Designing a minibinder against fumarylacetoacetate hydrolase

The target is fumarylacetoacetate (FAA) hydrolase from Pseudomonadota.

Target sequence: MRWSTYVSPSDNKDRVGLVVGETIHGLAPGLTLIELLRMGGAALQDYAAAAIDRPSELIELSRASLRAPVPTPPSIRDFMAFEAHVKTSMRALNRELHPDWYQLPVFYFTNPVSARGAREAVKISPGSQAFDYELEVAAIIGSPGSDIAVEDARSHIAGFCLMADWSARDLQAREMQMGLGPSKGKDGAMSFGPFMVTPDELEERIVGHSHDMALSAFVNDKPYSSGNLADIYWSFAEMISYASRGTRLVTGDVIGSGTVGTGCIVELRTTSGPEAYPWLSEGDRVRLSADILGSIDVRIERGTEPLPLRR

Starting binder sequence: MSLREFLKDKDLAGNDEKLFEFMRKILDDDDADPDDLALVAFLMDFMFFAFGPKFYNYFFKKR

Here is the predicted structure of the unmutated complex.
């Protein structure tokens, strides 16, 4: 099943819909995807069957005003699970990757209210001259849990979607010298969608603890990133198990994979030099894609001028 | 000299103290080149995994 949240043209309010081919079958107004997922059991399947038989409305997917599938997640944890991405940094330093990276999957918390739909324009962070994307996959939590064992973690996943972590690299660097963060370098926007895909749709792609799913990025139709979800070192099951340790995961929580190898401009500039991979500018089109998960396809807009902090 | 150029010089970049001092000079410069800042951000995400306690001692204890 493929589930979206879109702005209904009938009332200009968010609506949940089932994606069937190129058409969104809208549910009745007033239901959120989090509420639907909280019902549990066969509810998701029953609502899908009803949406096929008696949709509230039919919308073309290509023309829909999309939100993130979960427009305001309770939390977003963004992990660092791709070894290839880390090793590019180590090669640039001409140093070996320390064994400690293989001990724990690490993450940071980010801003849940910055979640955006797959086509919503993205503003450059105020004052940034080094604006970047990060090509990722997210898992969305269905069943809540705490201290979840790795072998049980998959049953807690409601679905997957494509994720973009928009990053102001120069702002990020300024913050990191304080020993805290990331914060302002990452908190402006996070794109998700176009839809959440339930795990049954990925069954044919299962490879070990992950999925054989090609990931790509284009900036102004030029190829930038090429990777595969199967290259992940820390599985979603392992990330969920660690994330749930000593706390709760709740319905709608987001677990981000981190950046796939080649999956951002700063990595590409590090390996291939700055001339082939300019930073994102006003008017740029960024298209991220993943097998089965669809595409994020956005325009980059000029950021606001930063207001002074001191008078 | 850019941080990219610095990293290509094995005598400079192979010296941990010189590397950390060069990166700190970039971070302390209000007018630093955005390309240098971006490379600092990318490397600093993983610096503890390359240098361990040396990174902490240089970047935080000297401030």
């Amino acid at each position: 099943m493929r589930w979206s949240t879109y702005v209904s043209p009938s009332d200009n309010k968010d609506r949940v819909g089932l994606v069937v081919g190129e058409t969104i079958h809208g549910l009745a107004p007033g239901l959120t995807l989090i509420e639907l997922l909280r019902m549990g059991g066969a509810a998701l399947q029953d609502y899908a069957a009803a949406a096929i038989d008696r949709p509230s409305e039919l919308i073309e997917l290509s023309r829909a005003s999309l939100r993130a599938p979960v427009p305001t997640p309770p939390s977003i944890r963004d992990f660092m699970a791709f070894e290839a991405h880390v090793k590019t940094s180590m090669r640039a330093l001409n140093r070996e990757l320390h064994p400690d990276w293989y001990q724990l999957p690490v993450f940071y918390f980010t801003n849940p209210v910055s979640a955006r739909g797959a086509r919503e324009a993205v503003k450059i962070s105020p004052g940034s001259q080094a604006f970047d994307y990060e090509l990722e996959v997210a898992a969305i939590i269905g069943s809540p849990g705490s201290d979840i064992a790795v072998e049980d973690a998959r049953s807690h996943i409601a679905g997957f979607c494509l994720m973009a972590d928009w990053s102001a690299r120069d702002l990020q660097a300024r913050e990191m010298q304080m020993g805290l963060g990331p914060s302002k370098g990452k908190d402006g926007a996070m794109s998700f969608g176009p839809f959440m895909v339930t795990p049954d749709e990925l069954e044919e792609r299962i490879v070990g603890h992950s999925h054989d799913m090609a990931l790509s990025a284009f900036v102004n139709d030029k190829p930038y990133s090429s990777g595969n979800l199967a290259d992940i070192y820390w599985s979603f099951a392992e990330m969920i198990s660690y994330a749930s340790r000593g706390t709760r995961l709740v319905t709608g929580d987001v677990i981000g994979s981190g950046t796939v190898g080649t999956g951002c401009i700063v990595e590409l500039r590090t390996t291939s030099g700055p001339e082939a991979y300019p930073w994102l500018s006003e008017g740029d089109r960024v298209r991220l894609s993943a097998d089965i998960l669809g595409s994020i396809d956005v325009r980059i807009e000029r950021g606001t001028e930063p207001l002074p902090l001191r008078r | 000299m850019s941080l990219r150029e610095f990293l290509k010089d094995k005598d400079l970049a192979g010296n941990d103290e010189k590397l950390f001092e060069f990166m700190r000079k970039i971070l302390d410069d209000d007018d630093a080149d955005p390309d240098d800042l971006a490379l600092v951000a990318f490397l600093m995400d993983f610096m503890f995994f390359a240098f361990g306690p040396k990174f902490y001692n240089y970047f935080f204890k000297k401030r």

Nothing here is measured; every structure and outcome is a computed prediction.

With the starting binder as the reference, is the predicted effect of p.Ala13Glu + p.Pro34Thr on its affinity positive, negative, or null? Negative. Binder Thr34 adds a hydrogen bond to target Gln129, but Glu13 loses the backbone hydrogen bond that alanine makes to target Arg95. Binder Arg4 also loses its bond to the backbone of target Arg269. The losses seem to outweigh the gains, and the reference stays.

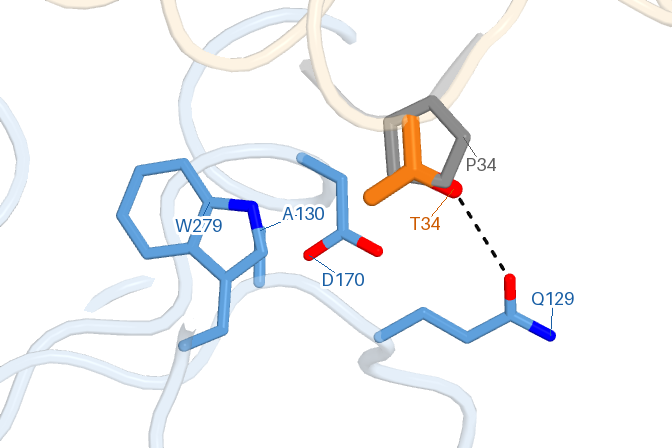
Substitution p.Pro34Thr, old side chain gray and new orange, with target Gln129, Ala130 and Asp170 in blue. In every panel, a dashed line is a polar contact in that particular model; only those that persist from model to model count as bonds in the text.

Would p.Ala38Phe + p.Ala41Val make predicted binding worse or better? Far worse. In the reference, binder Ala38 sits against target Arg169 and Trp279, and binder Ala41 against target Gln172 and Ala173. The new design cannot be placed reliably on the target, perhaps because at least one larger side chain has no room.

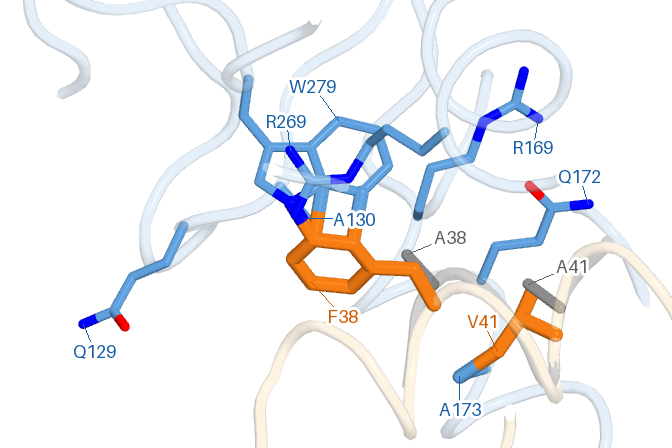
Substitutions p.Ala38Phe + p.Ala41Val with target Arg169, Gln172, Ala173 and Trp279.

Is the p.Ala13Val + p.Gly14Asp + p.Asp45Ser + p.Phe49Tyr design predicted to bind better than the reference? No, it is predicted to be poorer. Binder Asp14 gains a hydrogen bond to target Asn94 and a salt bridge to Arg95, while binder Tyr49 keeps phenylalanine's contacts. However, binder positions 13 and 45 lose their hydrogen bonds to target Arg95 and Gln172, respectively. No single substitution can be blamed.

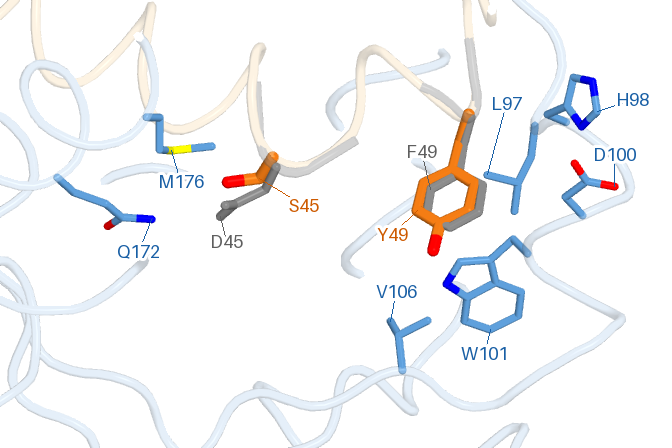
Substitutions p.Asp45Ser + p.Phe49Tyr with target Leu97, Asp100, Trp101 and Gln172.

Would you expect p.Arg4Tyr + p.Asp16Gln + p.Asp35Gln + p.Ala41Tyr to destabilise the complex? Yes, it is predicted to be greatly destabilised, and no dependable binding arrangement emerges. Neutral glutamines cannot replace the salt bridges from binder Asp16 and Asp35 to target Arg95 and Arg269. A tyrosine at binder position 41 may also crowd the target helix.

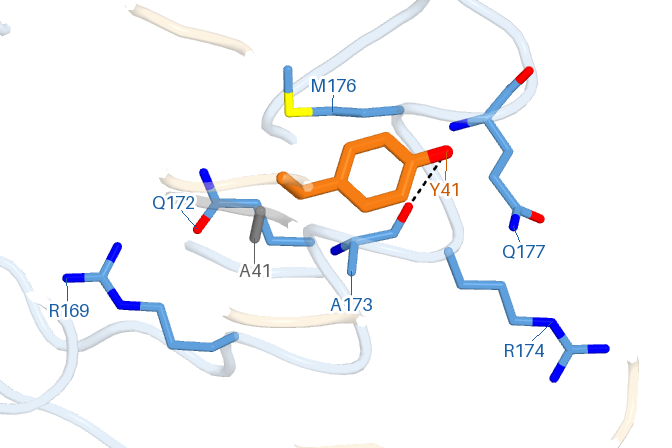
Substitution p.Ala41Tyr with target Gln172, Ala173 and Met176.

Is the computed effect of p.Leu7Val + p.Asp28Glu + p.Phe42Met + p.Leu43Gln on affinity positive, negative, or null? Strongly negative. In the reference, binder Phe42 nestles among target His85, Thr88, Ser89, Val266, Glu267 and Thr270, while binder Leu43 meets target Ser89 and Leu93. Removing the ring and making its neighbour polar plausibly undermines this packing, though there is no trustworthy complex to inspect.

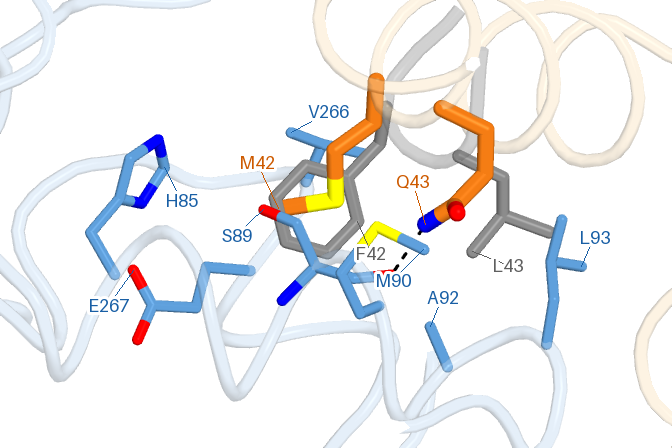
Substitutions p.Phe42Met + p.Leu43Gln with target His85, Ser89, Leu93 and Val266.

Hypothetically, would p.Phe46Leu + p.Phe60Leu make binding worse or better? Worse, by prediction. Binder Leu46 still touches target Met80, Val86 and Met90 but no longer reaches Ser89, and binder Leu60 only grazes target Gln177 and Gly179. Leucine keeps the hydrophobic character but may be too small at one or both sites.

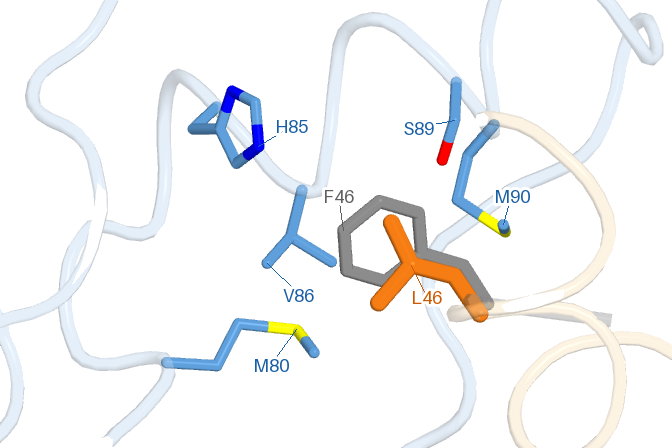
Substitution p.Phe46Leu with target Met80, Val86, Ser89 and Met90.

Is the p.Leu19Trp + p.Ala32Tyr + p.Ala41Arg + p.Ala50Ser design a better binder than the reference? No, it is predicted to be far poorer, with no convincing fit to the target. Valine, tyrosine and arginine at binder position 41 now share this result. That suggests little space beside target Gln172 and Ala173, although each comes with other substitutions.

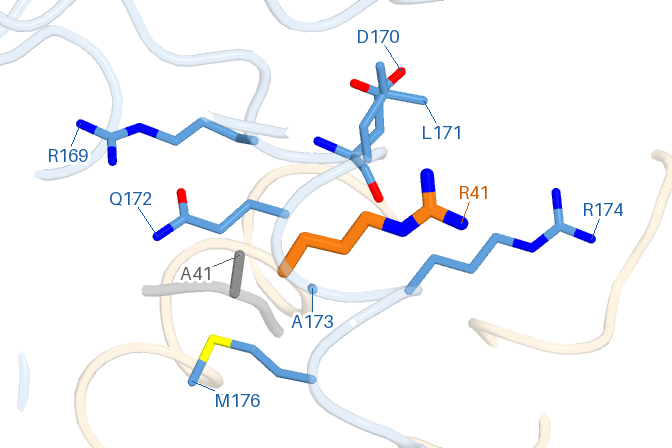
Substitution p.Ala41Arg with target Arg169, Gln172 and Ala173.

Would you expect p.Phe48Tyr + p.Phe49Tyr to destabilise the complex? No, it is predicted to be stabilised, and this design becomes the reference. Binder Phe48 has no lasting target contact, whereas Tyr48 rests against target Asp100 and hydrogen-bonds to it. Binder Tyr49 keeps the existing contacts with target Leu97, His98, Asp100 and Trp101. A hydroxyl suits a carboxylate, which may explain the gain, but neither substitution is tested alone.

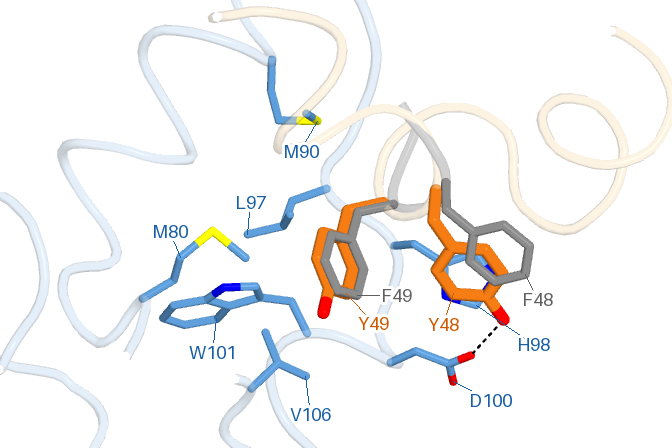
Substitutions p.Phe48Tyr + p.Phe49Tyr with target Leu97, His98, Asp100 and Trp101.

Is the modelled effect of p.Arg4Leu + p.Ile26Arg + p.Asp28His + p.Tyr48Leu on affinity positive, negative, or null? Negative. Leucine side chains cannot hydrogen-bond, so binder position 4 gives up its bond to the backbone of target Arg269, and position 48 its bond to target Asp100. Binder Arg26 and His28 only brush the target and apparently offer little in return.

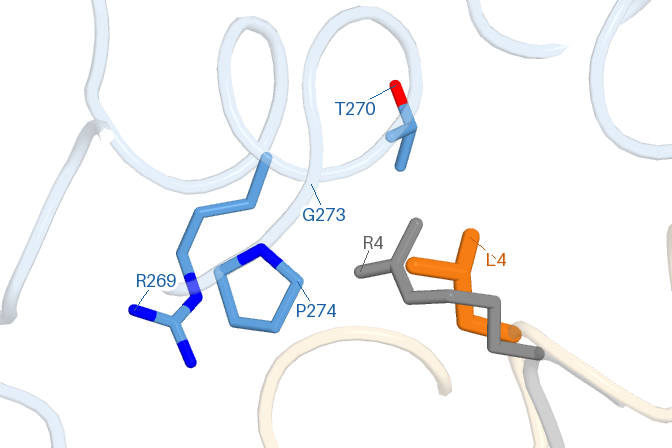
Substitution p.Arg4Leu with target Arg269, Thr270 and Pro274.

Would p.Leu37His + p.Leu39Phe make computed binding worse or better? Much worse. Binder Leu37 lies against target Asp170, Ala173 and Arg174, and histidine gives up nearly all of that contact. The backbone hydrogen bonds from binder Leu27, Asp29 and Asp30 to target Arg174 also vanish, suggesting that leucine helps position this arginine. Binder Phe39 newly reaches target Ala92, which does not rescue the design.

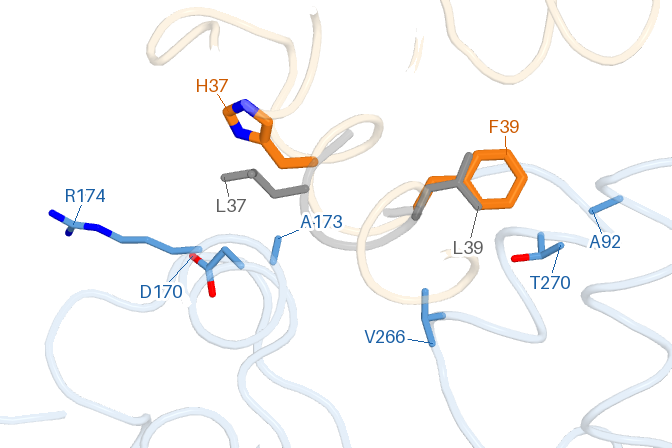
Substitutions p.Leu37His + p.Leu39Phe with target Ala92, Ala173, Arg174 and Thr270.

Is the p.Asp30Pro + p.Phe60Tyr design a better binder than the reference? Yes, it is predicted to be better, and it becomes the new reference. Binder Tyr60 stays against target Gln177 and Gly179, loses touch with Met178, and adds a hydrogen bond to the backbone of Met176. Binder Pro30 retains the backbone bond to target Arg174 and may stiffen its own loop. Either substitution could contribute.

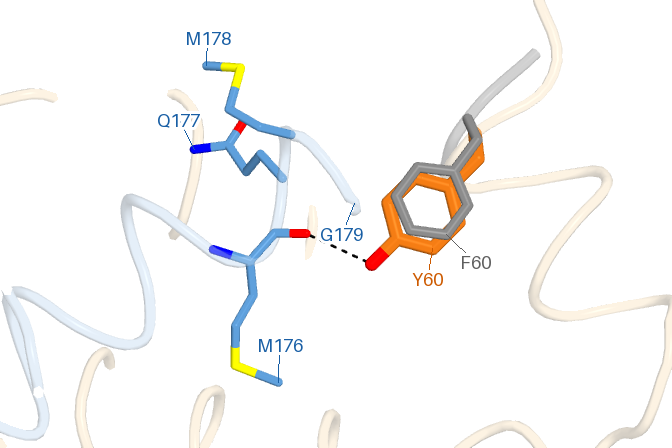
Substitution p.Phe60Tyr with target Met176, Gln177, Met178 and Gly179.

Would you expect p.Asp9Asn + p.Ala13Val + p.Gly14Asn + p.Asp45Ser to destabilise the complex? No, the prediction is a more stable complex, and all four substitutions enter the reference. Binder Val13 meets target Leu93 while keeping its backbone bond to Arg95, and binder Asn14 hydrogen-bonds to target Asn94. Binder Asn9 makes no persistent target contact, and Ser45 loses the bond to target Gln172. Binder Val13 and Ser45 also occur in the earlier, poorer design with Asp14, where the backbone bond to target Arg95 is lost, so context seems to matter.

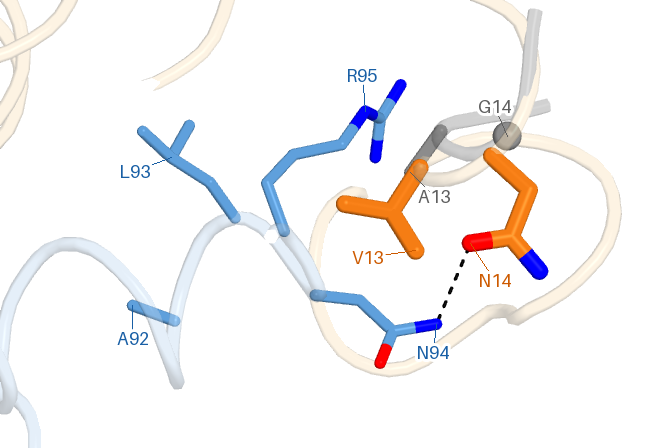
Substitutions p.Ala13Val + p.Gly14Asn with target Leu93, Asn94 and Arg95.

Is the predicted effect of p.Lys10Asn + p.Leu27Tyr + p.Pro34Tyr + p.Tyr48Asn on affinity positive, negative, or null? Strongly negative. Binder Asn48 loses target Asp100, probably because it is too short, and binder Tyr27 lacks leucine's contact with target Ala173. Binder Tyr34 gains contact with target Trp279, but binder Val40 and Phe51 part from target Ala173 and Leu93. The damage may be spread over several sites.

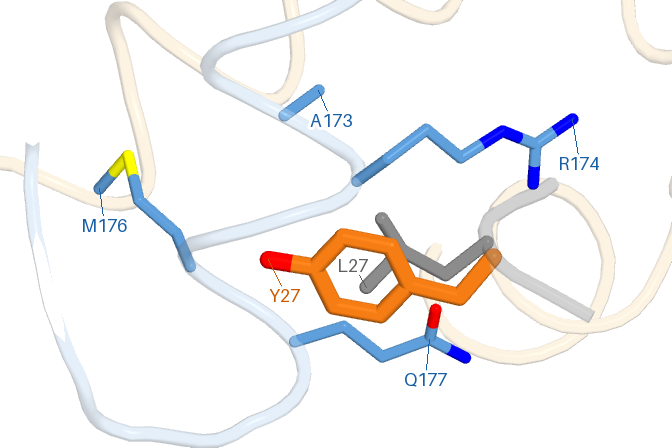
Substitution p.Leu27Tyr with target Ala173, Arg174 and Gln177.

Hypothetically, would p.Asn15Asp + p.Phe22His make binding worse or better? Neither: predicted binding is about the same, and the reference stays. Binder position 15 only skims target Arg95 with either side chain, so the added charge yields no salt bridge. Binder position 22 has no stable target contact before or after.

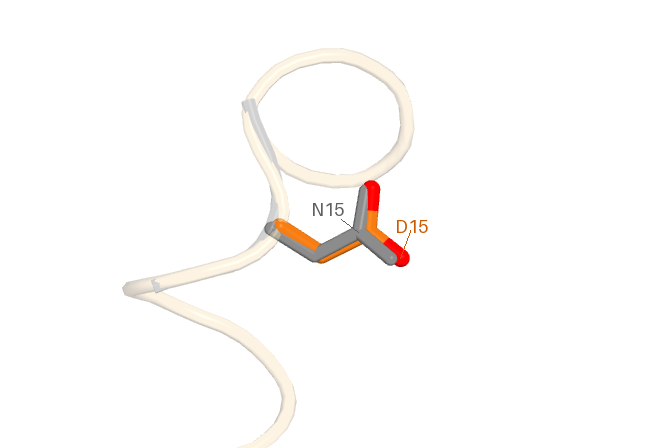
Substitution p.Asn15Asp, with no target residue near enough to draw.

Is the p.Phe46Met + p.Ala50Glu design expected to bind better than the reference? No, it is expected to be far poorer. Binder Met46 trades contacts with target His85 and Ser89 for Met90 and Trp101. Binder Glu50 touches target Met90 and Arg95 as alanine does, but forms no salt bridge, so its charge may be poorly accommodated. Binder Tyr48 also loses its hydrogen bond to target Asp100.

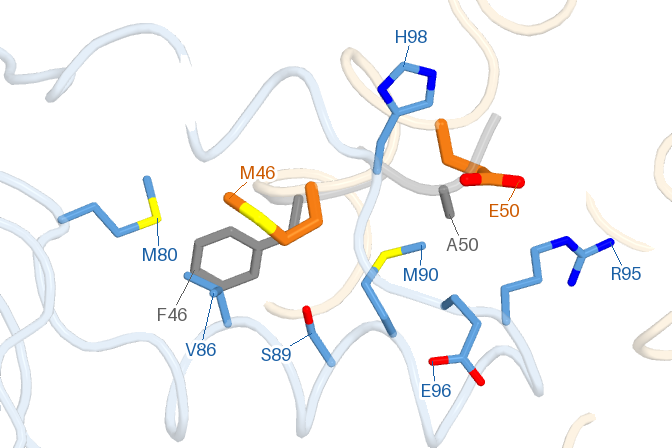
Substitutions p.Phe46Met + p.Ala50Glu with target Met80, Ser89, Met90 and Arg95.

The best design overall carries p.Asp9Asn + p.Ala13Val + p.Gly14Asn + p.Asp30Pro + p.Asp45Ser + p.Phe48Tyr + p.Phe49Tyr + p.Phe60Tyr. It is predicted to bind far better than the starting binder, and its interface is modelled with confidence.

Final binder sequence: MSLREFLKNKDLVNNDEKLFEFMRKILDDPDADPDDLALVAFLMSFMYYAFGPKFYNYFYKKR

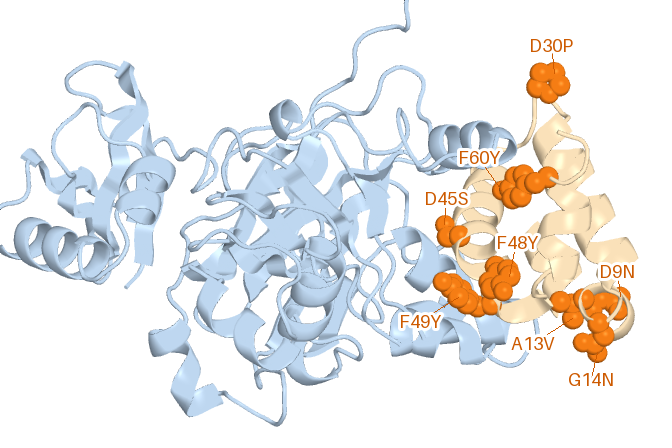
The whole final complex, target pale blue and binder pale orange, with side chains that differ from the start as orange spheres.

The predictions favor a largely hydrophobic binder helix at the centre of the interface, with leucine at 37 and 43, small side chains at 38, 41 and 50, and aromatic rings at 42, 46 and 49. Around it, the best design keeps binder Arg4 bonded to the target backbone, binder Asp16 and Asp35 paired with target Arg95 and Arg269, and the binder backbone at 27, 29 and 30 bonded to target Arg174.

They also favor hydrogen bonds added at the edges with the core packing largely preserved: binder Tyr48 to target Asp100, binder Tyr60 to the backbone of target Met176, and binder Asn14 to target Asn94, with position 13 still bonded to target Arg95. Because the substitutions come in groups, these preferences are inferences. On that evidence, the predictions favor avoiding bulk at binder positions 38 and 41, polar replacements at 37, 43 and 50, and loss of the rings at 42, 46, 48 and 60.